Q: The target is an MmcQ/YjbR family DNA-binding protein from Caulobacter: MTPEAFRKLVLSFPRAREREVLGTREYRVRDRAFATWGWPQDGWITVKVPASEQEAFIRRYAACQSIPGRPGVMRLYLADVEENDIRPVVDAAWKLAVALD

The starting binder is an antibody Fv, with heavy (HC) and light (LC) chains each numbered sequentially: VH: DVQLQESGPSLVKPSQTLSLTCSVTGDSSSLSDWSWIRKFPGNRLEYMGYVSSSGETYYNPSLKSRISITRDTSKNQYYLDLNSVTTEDTATYYCANSGANYWGQGTLVTVSA VL: DIVLTQSPATLSVTPGNSVSLSCRASQSIDDYLHWYQQKSHESPRLLIKAVSYRMSGIPSRFSGSGSGTDFTLSINSVETEDFGMYFCQQSRSDPLTFGGGTKLEIK

A model of the two together, with the target as the first chain:
């Protein structure tokens, strides 16, 4: 999916806000970033889900990759991702950010 | 191929408002968010805040309600206002894009009675 | 606020030798650590983003490593144009914060 489509998807969640830091687009609820685009470089996204749910997402969605040393954080190459596959992952990340708020 | 230049007074009296302009020239069409950073005597750097292409702002809590960052996109200019300055606000002030790959040359502002 | 502590404060090196600059964070910042160079009378220059991603035009003698709280900037075969200040900066949490800097000077 395109960066614009991803941006629209993530910003469709209640209270989601966008910020740019060093070329990375961060998507936050208040001070909790739940998704990014462009980290560590263009084309990649990250999504932070509960650590207990991470392995289930990796098993279900081949595009999800773990990041060593960052529990609950998954990375995906956005060009390889379809909206219907990523929406449940983004929803879980948003729910985590709202719950910890 | 993008150039940033800070302009404004080099001397400001305590309790006044420090007002600076960042002028952007060259092809900046791919750049959207603009930041202000200052460097104190003794080489301490402080991130002050930014303004986005949509007009959203972020301000460092250390500056609280004293800071305002605004823009005039028709002039390709970005502005810093810092109210109620003290001698502790003496610093070199930089504007930069939020990707941090383009910086102005910096302008020294001294706050002195 | 996240505090970044850089060491040493000053590092003297003979050109052609290699050096390592340290940056330590007061809490984990994952890989949200960046390195800047500032030469005398110049503006800061972003060298390395996200620990290890060299910016365009940065010589390959500059490299970064680390994760969590401990980070290193390495300069292999230092050249005379490398003299100046080096700052680390974190973007994990607001406010964005910088380290106190390391002055690299020619021995």
């Amino acid at each position: 999916m395109t960066p614009e489509a991803f941006r629209k998807l993530v910003l469709s969640f209640p209270r989601a806000r966008e910020r740019e830091v060093l070329g990375t687009r961060e998507y936050r609820v208040r001070d909790r970033a739940f998704a990014t685009w462009g980290w560590p470089q263009d084309g990649w996204i990250t999504v932070k889900v509960p650590a207990s749910e991470q392995e289930a997402f990796i098993r279900r969605y081949a595009a999800c990759q773990s990041i060593p040393g960052r529990p609950g954080v998954m990375r995906l190459y956005l060009a390889d991702v379809e909206e219907n596959d990523i929406r449940p992952v983004v929803d879980a990340a948003w729910k985590l950010a709202v719950a910890l708020d | 191929d993008v150039q940033l230049q800070e302009s404004g007074p080099s001397l400001v009296k305590p309790s006044q408002t420090l007002s600076l302009t960042c002028s952007v020239t060259g092809d900046s069409s791919s750049l959207s968010d603009w930041s202000w950073i200052r460097k104190f005597p003794g080489n301490r750097l402080e991130y002050m805040g930014y303004v986005s292409s949509s007009g959203e702002t972020y301000y460092n809590p250390s500056l609280k309600s004293r800071i305002s960052i605004t823009r005039d996109t028709s002039k390709n200019q970005y502005y810093l206002d810092l109210n109620s300055v003290t001698t502790e606000d003496t610093a070199t002030y930089y504007c930069a894009n939020s990707g941090a790959n383009y910086w102005g040359q910096g302008t020294l502002v001294t706050v002195s009675a | 606020d996240i505090v970044l502590t850089q060491s040493p404060a000053t590092l003297s090196v003979t050109p052609g030798n290699s050096v390592s600059l340290s940056c330590r964070a007061s809490q984990s910042i994952d890989d949200y650590l960046h390195w800047y160079q500032q030469k005398s009378h110049e503006s800061p220059r972003l060298l390395i983003k996200a620990v290890s991603y060299r910016m365009s035009g940065i010589p390959s003698r500059f490299s970064g490593s680390g994760s969590g709280t401990d980070f290193t900037l390495s300069i292999n075969s230092v050249e005379t144009e490398d003299f100046g200040m080096y700052f680390c900066q974190q973007s994990r949490s607001d406010p964005l914060t910088f380290g106190g800097g390391t002055k690299l000077e020619i021995k």

How does it sit?

A: All structures and binding outcomes here are computed predictions, not measurements. The antibody covers a target strand and the loop after it. HC Ser32 and Asp33 meet target Glu20, HC Tyr50 rests against Arg19, and HC Ser98 hydrogen-bonds to the Leu22 backbone. LC Asp94 pairs with target Arg19 and Arg28, while the first two LC loops reach Trp39, Pro40 and Arg70.

Q: In the first trial, is LC D94L predicted to bind more strongly?

A: No, it is predicted to bind more weakly, and its placement is uncertain. Asp94, in the third LC loop, forms salt bridges with target Arg19 and Arg28. Leucine cannot balance their charge, which probably explains the loss.

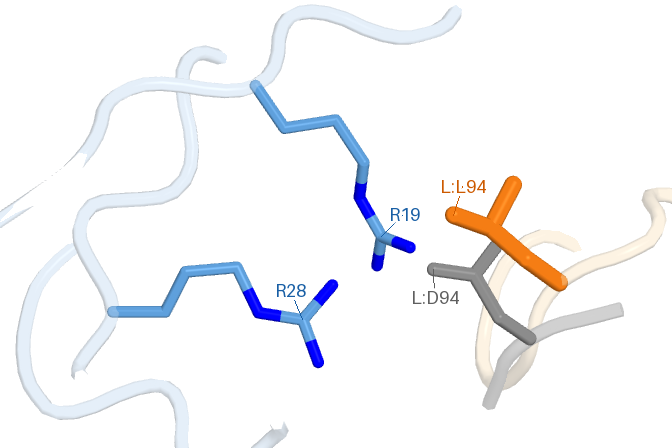
LC D94L near target Arg19 and Arg28, with the old side chain gray, the new one orange and target residues blue. These views use one predicted model apiece and draw its polar contacts as dashes; the discussion ignores those that don't recur across predictions.

Q: Is HC W34Y + LC L96F worth pursuing?

A: Yes, it is predicted to bind better and becomes the best design so far. LC Leu96 only grazes target Arg19, whereas Phe96 lies against both Arg19 and Val21, though LC Lys49 loses touch with Trp39. HC position 34 makes no lasting contact either way. The ring's broader surface is a plausible cause, but the substitutions are not separated.

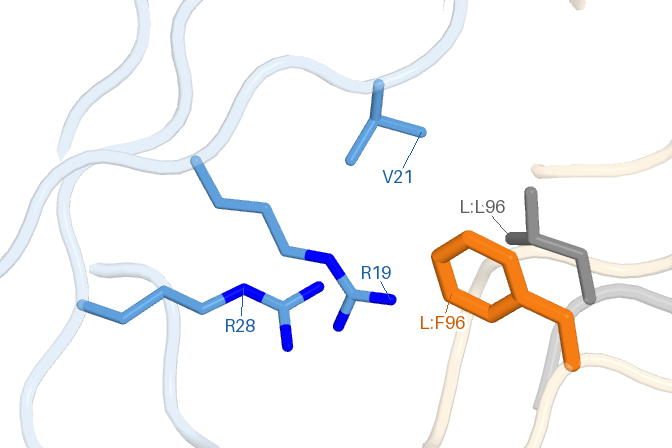
LC L96F near target Arg19, Val21 and Arg28.

Q: Does HC D33E + LC K49V + LC S91D + LC F96I leave predicted affinity intact?

A: No, predicted affinity drops sharply, with no reliable pose. HC Asp33, in the first HC loop, hydrogen-bonds with target Glu20 despite their like charges, a fit that longer glutamate may upset. Valine cannot replace LC Lys49's bond to the Leu22 backbone, LC Asp91 brings charge near Val21, and LC position 96 loses its ring. Any of these could matter.

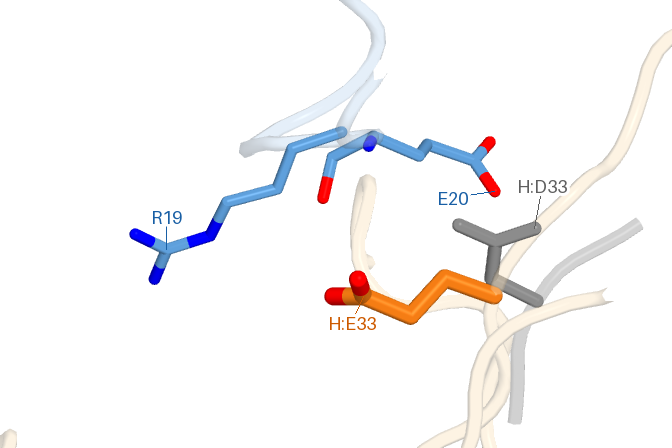
HC D33E near target Arg19 and Glu20.

Q: Is HC D33Y + LC F96W expected to bind more strongly?

A: No, it is expected to bind far more weakly and has no clear placement. Both side chains grow, so crowding is possible where HC Asp33 meets target Glu20 or where LC Phe96 meets Arg19 and Val21.

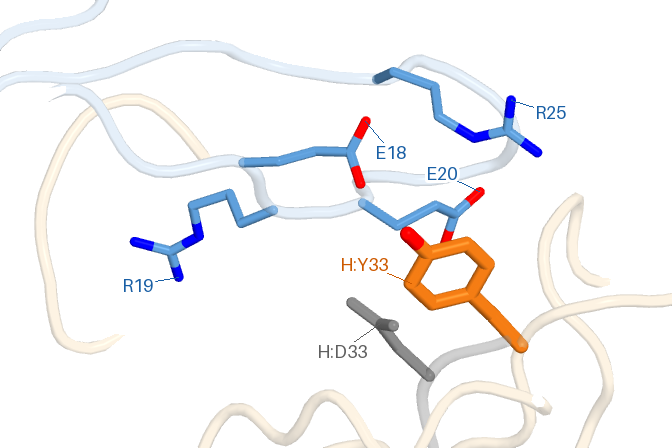
HC D33Y near target Glu18, Arg19, Glu20 and Arg25.

Q: Is LC F96E alone worth pursuing?

A: No, modelled binding is much worse, and the pose is unresolved. Glutamate might seem a good partner for target Arg19, but Phe96 also covers Val21. This spot apparently needs nonpolar surface more than an opposite charge.

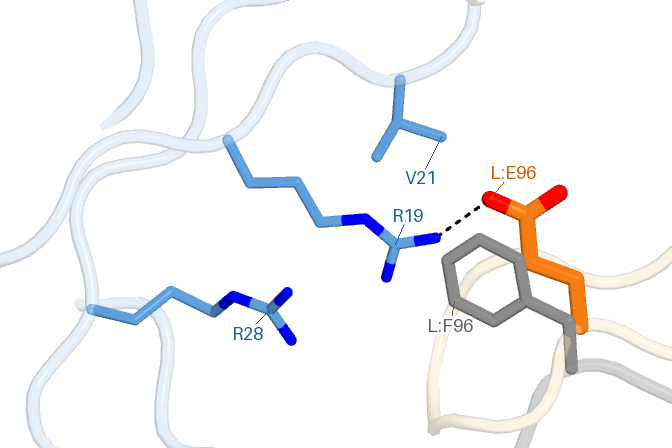
LC F96E near target Arg19, Val21 and Arg28.

Q: Does computed affinity survive HC S98L + HC G99A + LC Y32F + LC D94S?

A: No, computed affinity falls steeply, leaving no dependable pose. HC Ser98 and Gly99, in the third HC loop, run alongside target Glu20 and Leu22, where larger residues may not fit. LC Tyr32, against Trp39, loses only its hydroxyl, while LC Ser94 cannot keep the salt bridge to Arg19.

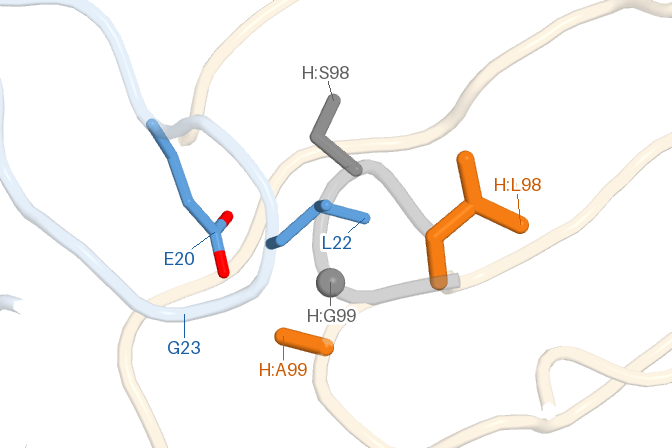
HC S98L + HC G99A overlaid on the earlier pose, near target Glu20, Leu22 and Gly23.

Q: Is HC Y50A + LC D31E + LC Y53W + LC R92I predicted to bind more strongly?

A: No, predicted binding is comparable, so it is not carried forward. HC Ala50 gives up tyrosine's contact with target Arg19, but HC Tyr58 now leans there, perhaps compensating. LC Glu31 keeps the salt bridge to Arg70, and LC Trp53 still covers Pro40 and Gln41. LC Ile92 merely brushes the target, where arginine had no steady contact.

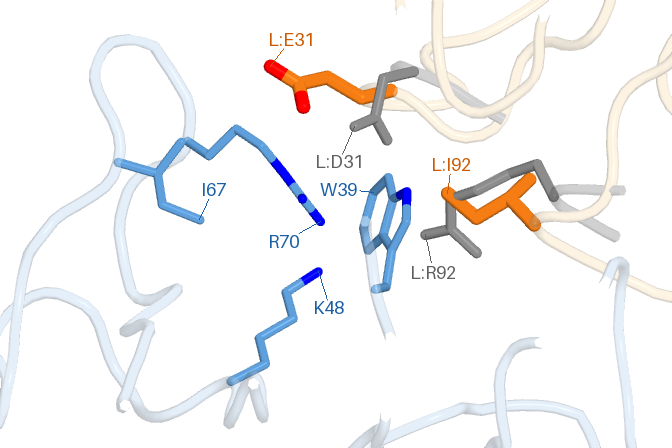
LC D31E + LC R92I near target Trp39, Lys48, Ile67 and Arg70.

Q: Is LC D94L + LC F96Y worth pursuing?

A: No, it is predicted to bind much worse, without a settled pose. Leucine again removes the charge facing target Arg19, and tyrosine adds a hydroxyl to the ring beside Val21. D94L hurts by itself in the starting design, so tyrosine's share is unclear.

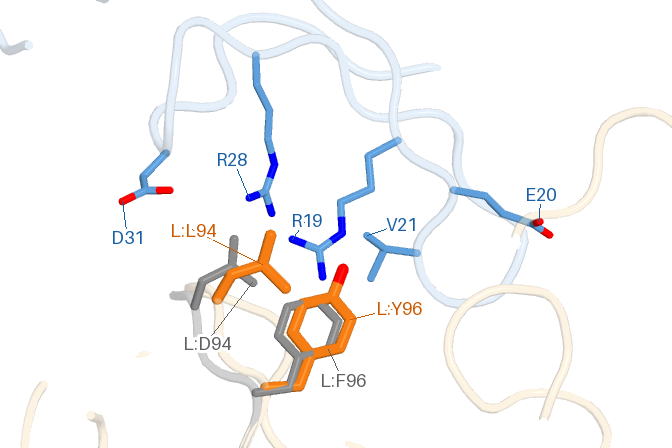
LC D94L + LC F96Y overlaid on the earlier pose, near target Arg19, Val21 and Arg28.

Q: Does HC S32T + HC Y50K + HC G99S + LC R92G preserve predicted affinity?

A: No, predicted affinity drops, and the placement is doubtful. HC Lys50 puts a positive charge where tyrosine lay against target Arg19, which may repel it. HC Thr32 and Ser99 add bulk near Glu20, to which Ser32 was hydrogen-bonded. LC Arg92 has no steady contact to lose.

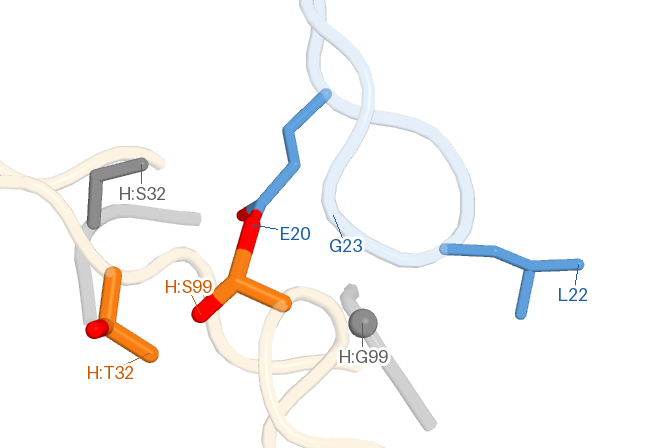
HC S32T + HC G99S near target Glu20, Leu22 and Gly23.

Q: Is HC D33L + HC Y58D + HC S98D + LC D94F expected to bind more strongly?

A: No, it is expected to bind far more weakly, with no trustworthy pose. HC Leu33 lacks a polar side chain for target Glu20, and HC Asp98 brings a like charge near that glutamate. LC Phe94 cannot form the salt bridge to Arg19, which HC Tyr58 only skims. The causes cannot be separated.

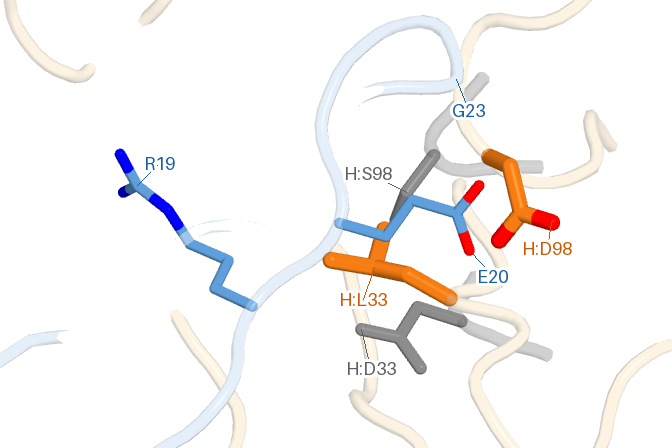
HC D33L + HC S98D near target Arg19, Glu20 and Gly23.

Q: Is HC D33Y + LC D31Y + LC Y32V + LC F96E worth pursuing?

A: No, computed binding is far worse, and no pose stands out. F96E is already very damaging alone. The variant also replaces HC Asp33 at target Glu20, LC Asp31's charge at Arg70 and LC Tyr32's ring at Trp39, so it says little about each.

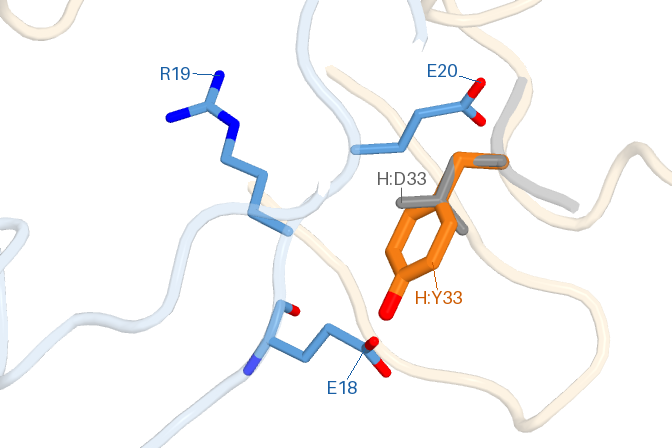
HC D33Y overlaid on the earlier pose, near target Glu18, Arg19 and Glu20.

Q: Does HC S98R + LC Y32V + LC Y53F + LC F96L leave modelled affinity intact?

A: No, modelled affinity drops sharply, and the placement is unclear. HC Arg98 could attract target Glu20 but may be too large for serine's place. LC positions 32 and 96 lose rings that lay against Trp39 and against Arg19 and Val21. LC Phe53 is a milder change, beside Pro40.

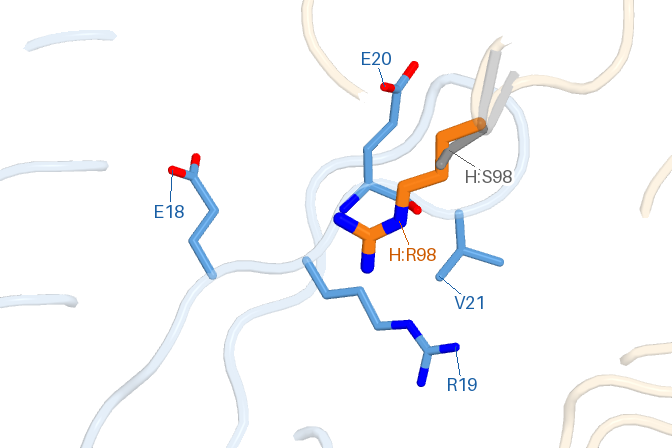
HC S98R overlaid on the earlier pose, near target Glu18, Arg19, Glu20 and Val21.

Q: Is HC D33Y + LC D31E predicted to bind more strongly?

A: No, it is predicted to bind far more weakly, with no firm pose. LC Glu31 keeps its charge and paired with target Arg70 in an earlier trial. Suspicion therefore falls on HC Tyr33 disturbing the hydrogen bonds with Glu20.

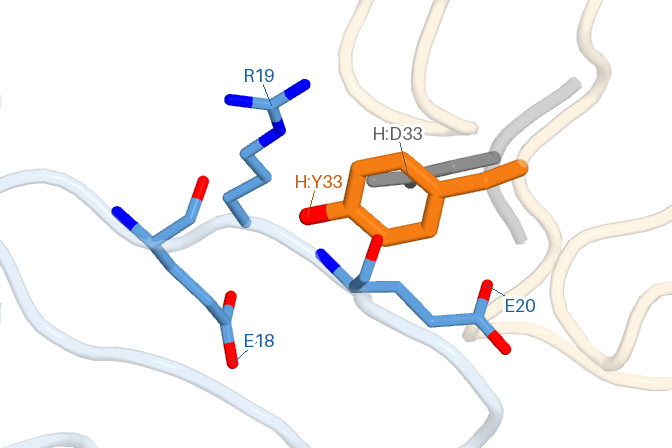
HC D33Y overlaid on the earlier pose, near target Glu18, Arg19 and Glu20.

Q: Is HC D33H + LC F96I worth pursuing?

A: No, predicted binding is much worse, and the pose is uncertain. Histidine removes the like charge beside target Glu20 but changes the shape there, while isoleucine offers Arg19 and Val21 no flat ring. Either could be responsible.

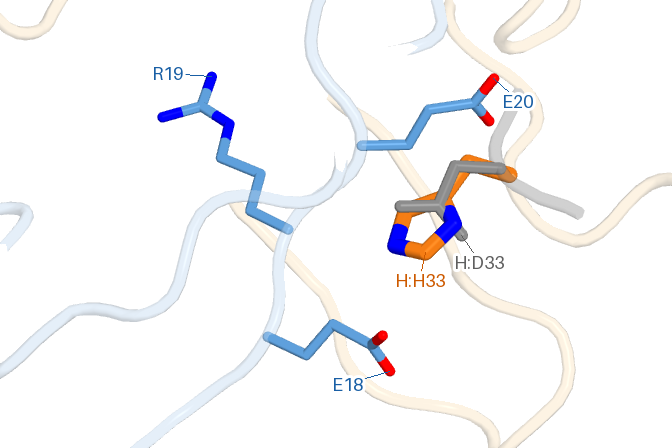
HC D33H overlaid on the earlier pose, near target Glu18, Arg19 and Glu20.

Q: Does HC N101L leave computed affinity unchanged?

A: No, computed affinity actually increases, making this the best design so far. Asn101, in the third HC loop, has no steady contact, whereas leucine nestles against target Leu22, a hydrophobic pairing that likely drives the gain. The pose also shifts. HC Tyr47 gains a hydrogen bond to Arg19, and HC Ser98 gains bonds to the Leu22 and Gly23 backbone. LC Tyr32 and His34 leave Trp39, and HC Glu56 leaves Arg17.

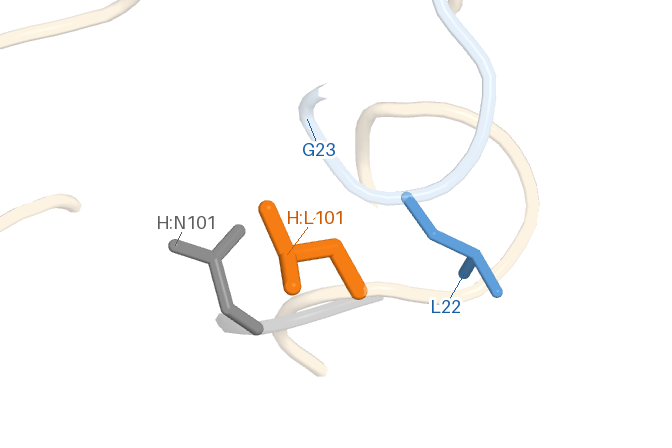
HC N101L near target Leu22 and Gly23, with the old binder overlaid on the new pose.

Q: Is HC L31K + HC S53Y + LC S52A + LC R92K expected to bind more strongly?

A: Yes, it is expected to bind more strongly and becomes the best design so far. HC Ser53, in the second HC loop, makes no lasting contact, but tyrosine reaches far enough to hydrogen-bond with target Arg7 and Glu18 and lie against Arg25. HC Lys31 trades leucine's contacts with Glu18 and Arg25 for a backbone bond to Arg25. LC Lys92 keeps arginine's bond to target Asp31 and adds a backbone bond to Arg28, while LC position 52 stays out of contact.

HC Asp33 also gains a salt bridge to Arg25, and HC Ser98 exchanges some contacts as it and Gly99 pair backbone to backbone with the Leu22–Gly23 loop. No single substitution can take the credit.

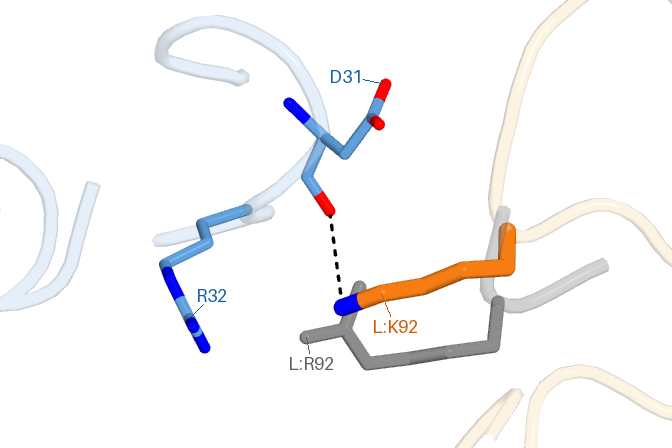
LC R92K near target Asp31 and Arg32.

Q: Is HC G99S worth pursuing?

A: No, it is predicted to bind worse. Gly99's backbone hydrogen bond to target Leu22 disappears, and serine only grazes Glu20, Leu22 and Gly23. Having no side chain probably lets glycine bring the backbones together.

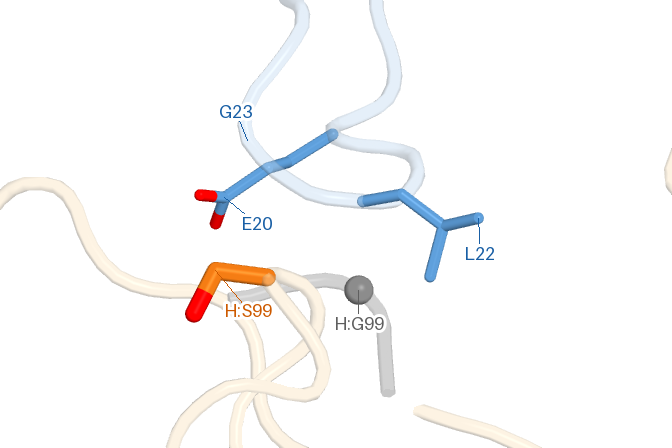
HC G99S near target Glu20, Leu22 and Gly23, with the old binder overlaid on the new pose.

Q: Does HC S30T + HC D33Y preserve predicted affinity?

A: No, predicted affinity falls steeply. HC position 30 has no steady contact either way. Tyr33 lies against target Arg19 and Glu20 and bonds to the Glu18 backbone, but loses aspartate's salt bridge to Arg25. HC Tyr47's bond to Arg19 also goes, as do the backbone bonds of HC Ser98 to Gly23 and Gly99 to Leu22. Ser98 gains other contacts, but the ring seems to displace more than it supplies.

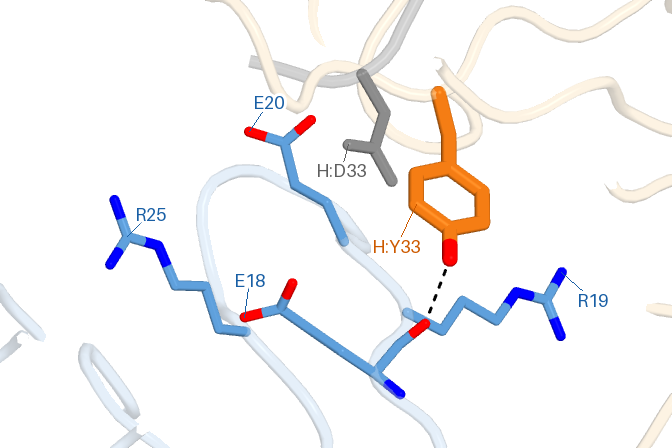
HC S30T + HC D33Y, showing the D33Y site near target Glu18, Arg19, Glu20 and Arg25.

Q: Which design is best overall?

A: The one carrying HC L31K + HC W34Y + HC S53Y + HC N101L + LC S52A + LC R92K + LC L96F. It is predicted to bind far better than the start, with moderate confidence in the interface. Its sequence is: VH: DVQLQESGPSLVKPSQTLSLTCSVTGDSSSKSDYSWIRKFPGNRLEYMGYVSYSGETYYNPSLKSRISITRDTSKNQYYLDLNSVTTEDTATYYCANSGALYWGQGTLVTVSA VL: DIVLTQSPATLSVTPGNSVSLSCRASQSIDDYLHWYQQKSHESPRLLIKAVAYRMSGIPSRFSGSGSGTDFTLSINSVETEDFGMYFCQQSKSDPFTFGGGTKLEIK

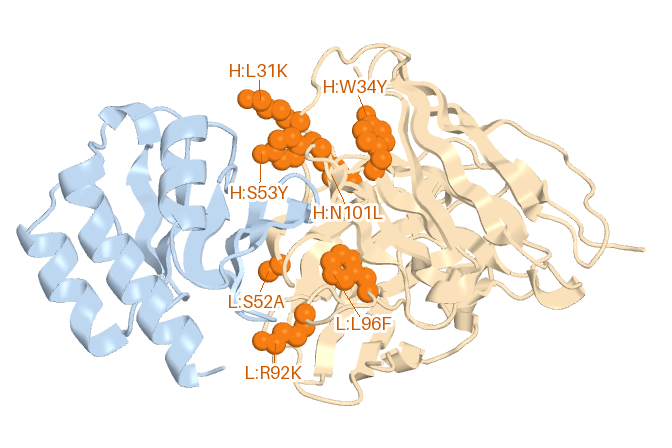
The final complex, with the target pale blue, the binder pale orange and side chains that differ from the start as orange spheres.

Q: What does this target want from a binder?

A: The predictions favor a close fit along target Glu18 to Arg25. Around Arg19 and Val21, they favor aspartate at LC 94 and phenylalanine at LC 96. At Leu22, they favor hydrophobic leucine at HC 101, with small HC Ser98 and Gly99 allowing backbone pairing. HC Asp33 suits Glu20 and Arg25, and HC Tyr53 reaches Arg7 and Glu18, though the evidence for both comes from combined substitutions.

The clearest things to avoid are leucine in place of LC Asp94, a negative charge at LC 96 and a side chain at HC 99. Replacing HC Asp33 also looks risky, since every variant that does so is predicted to bind far worse.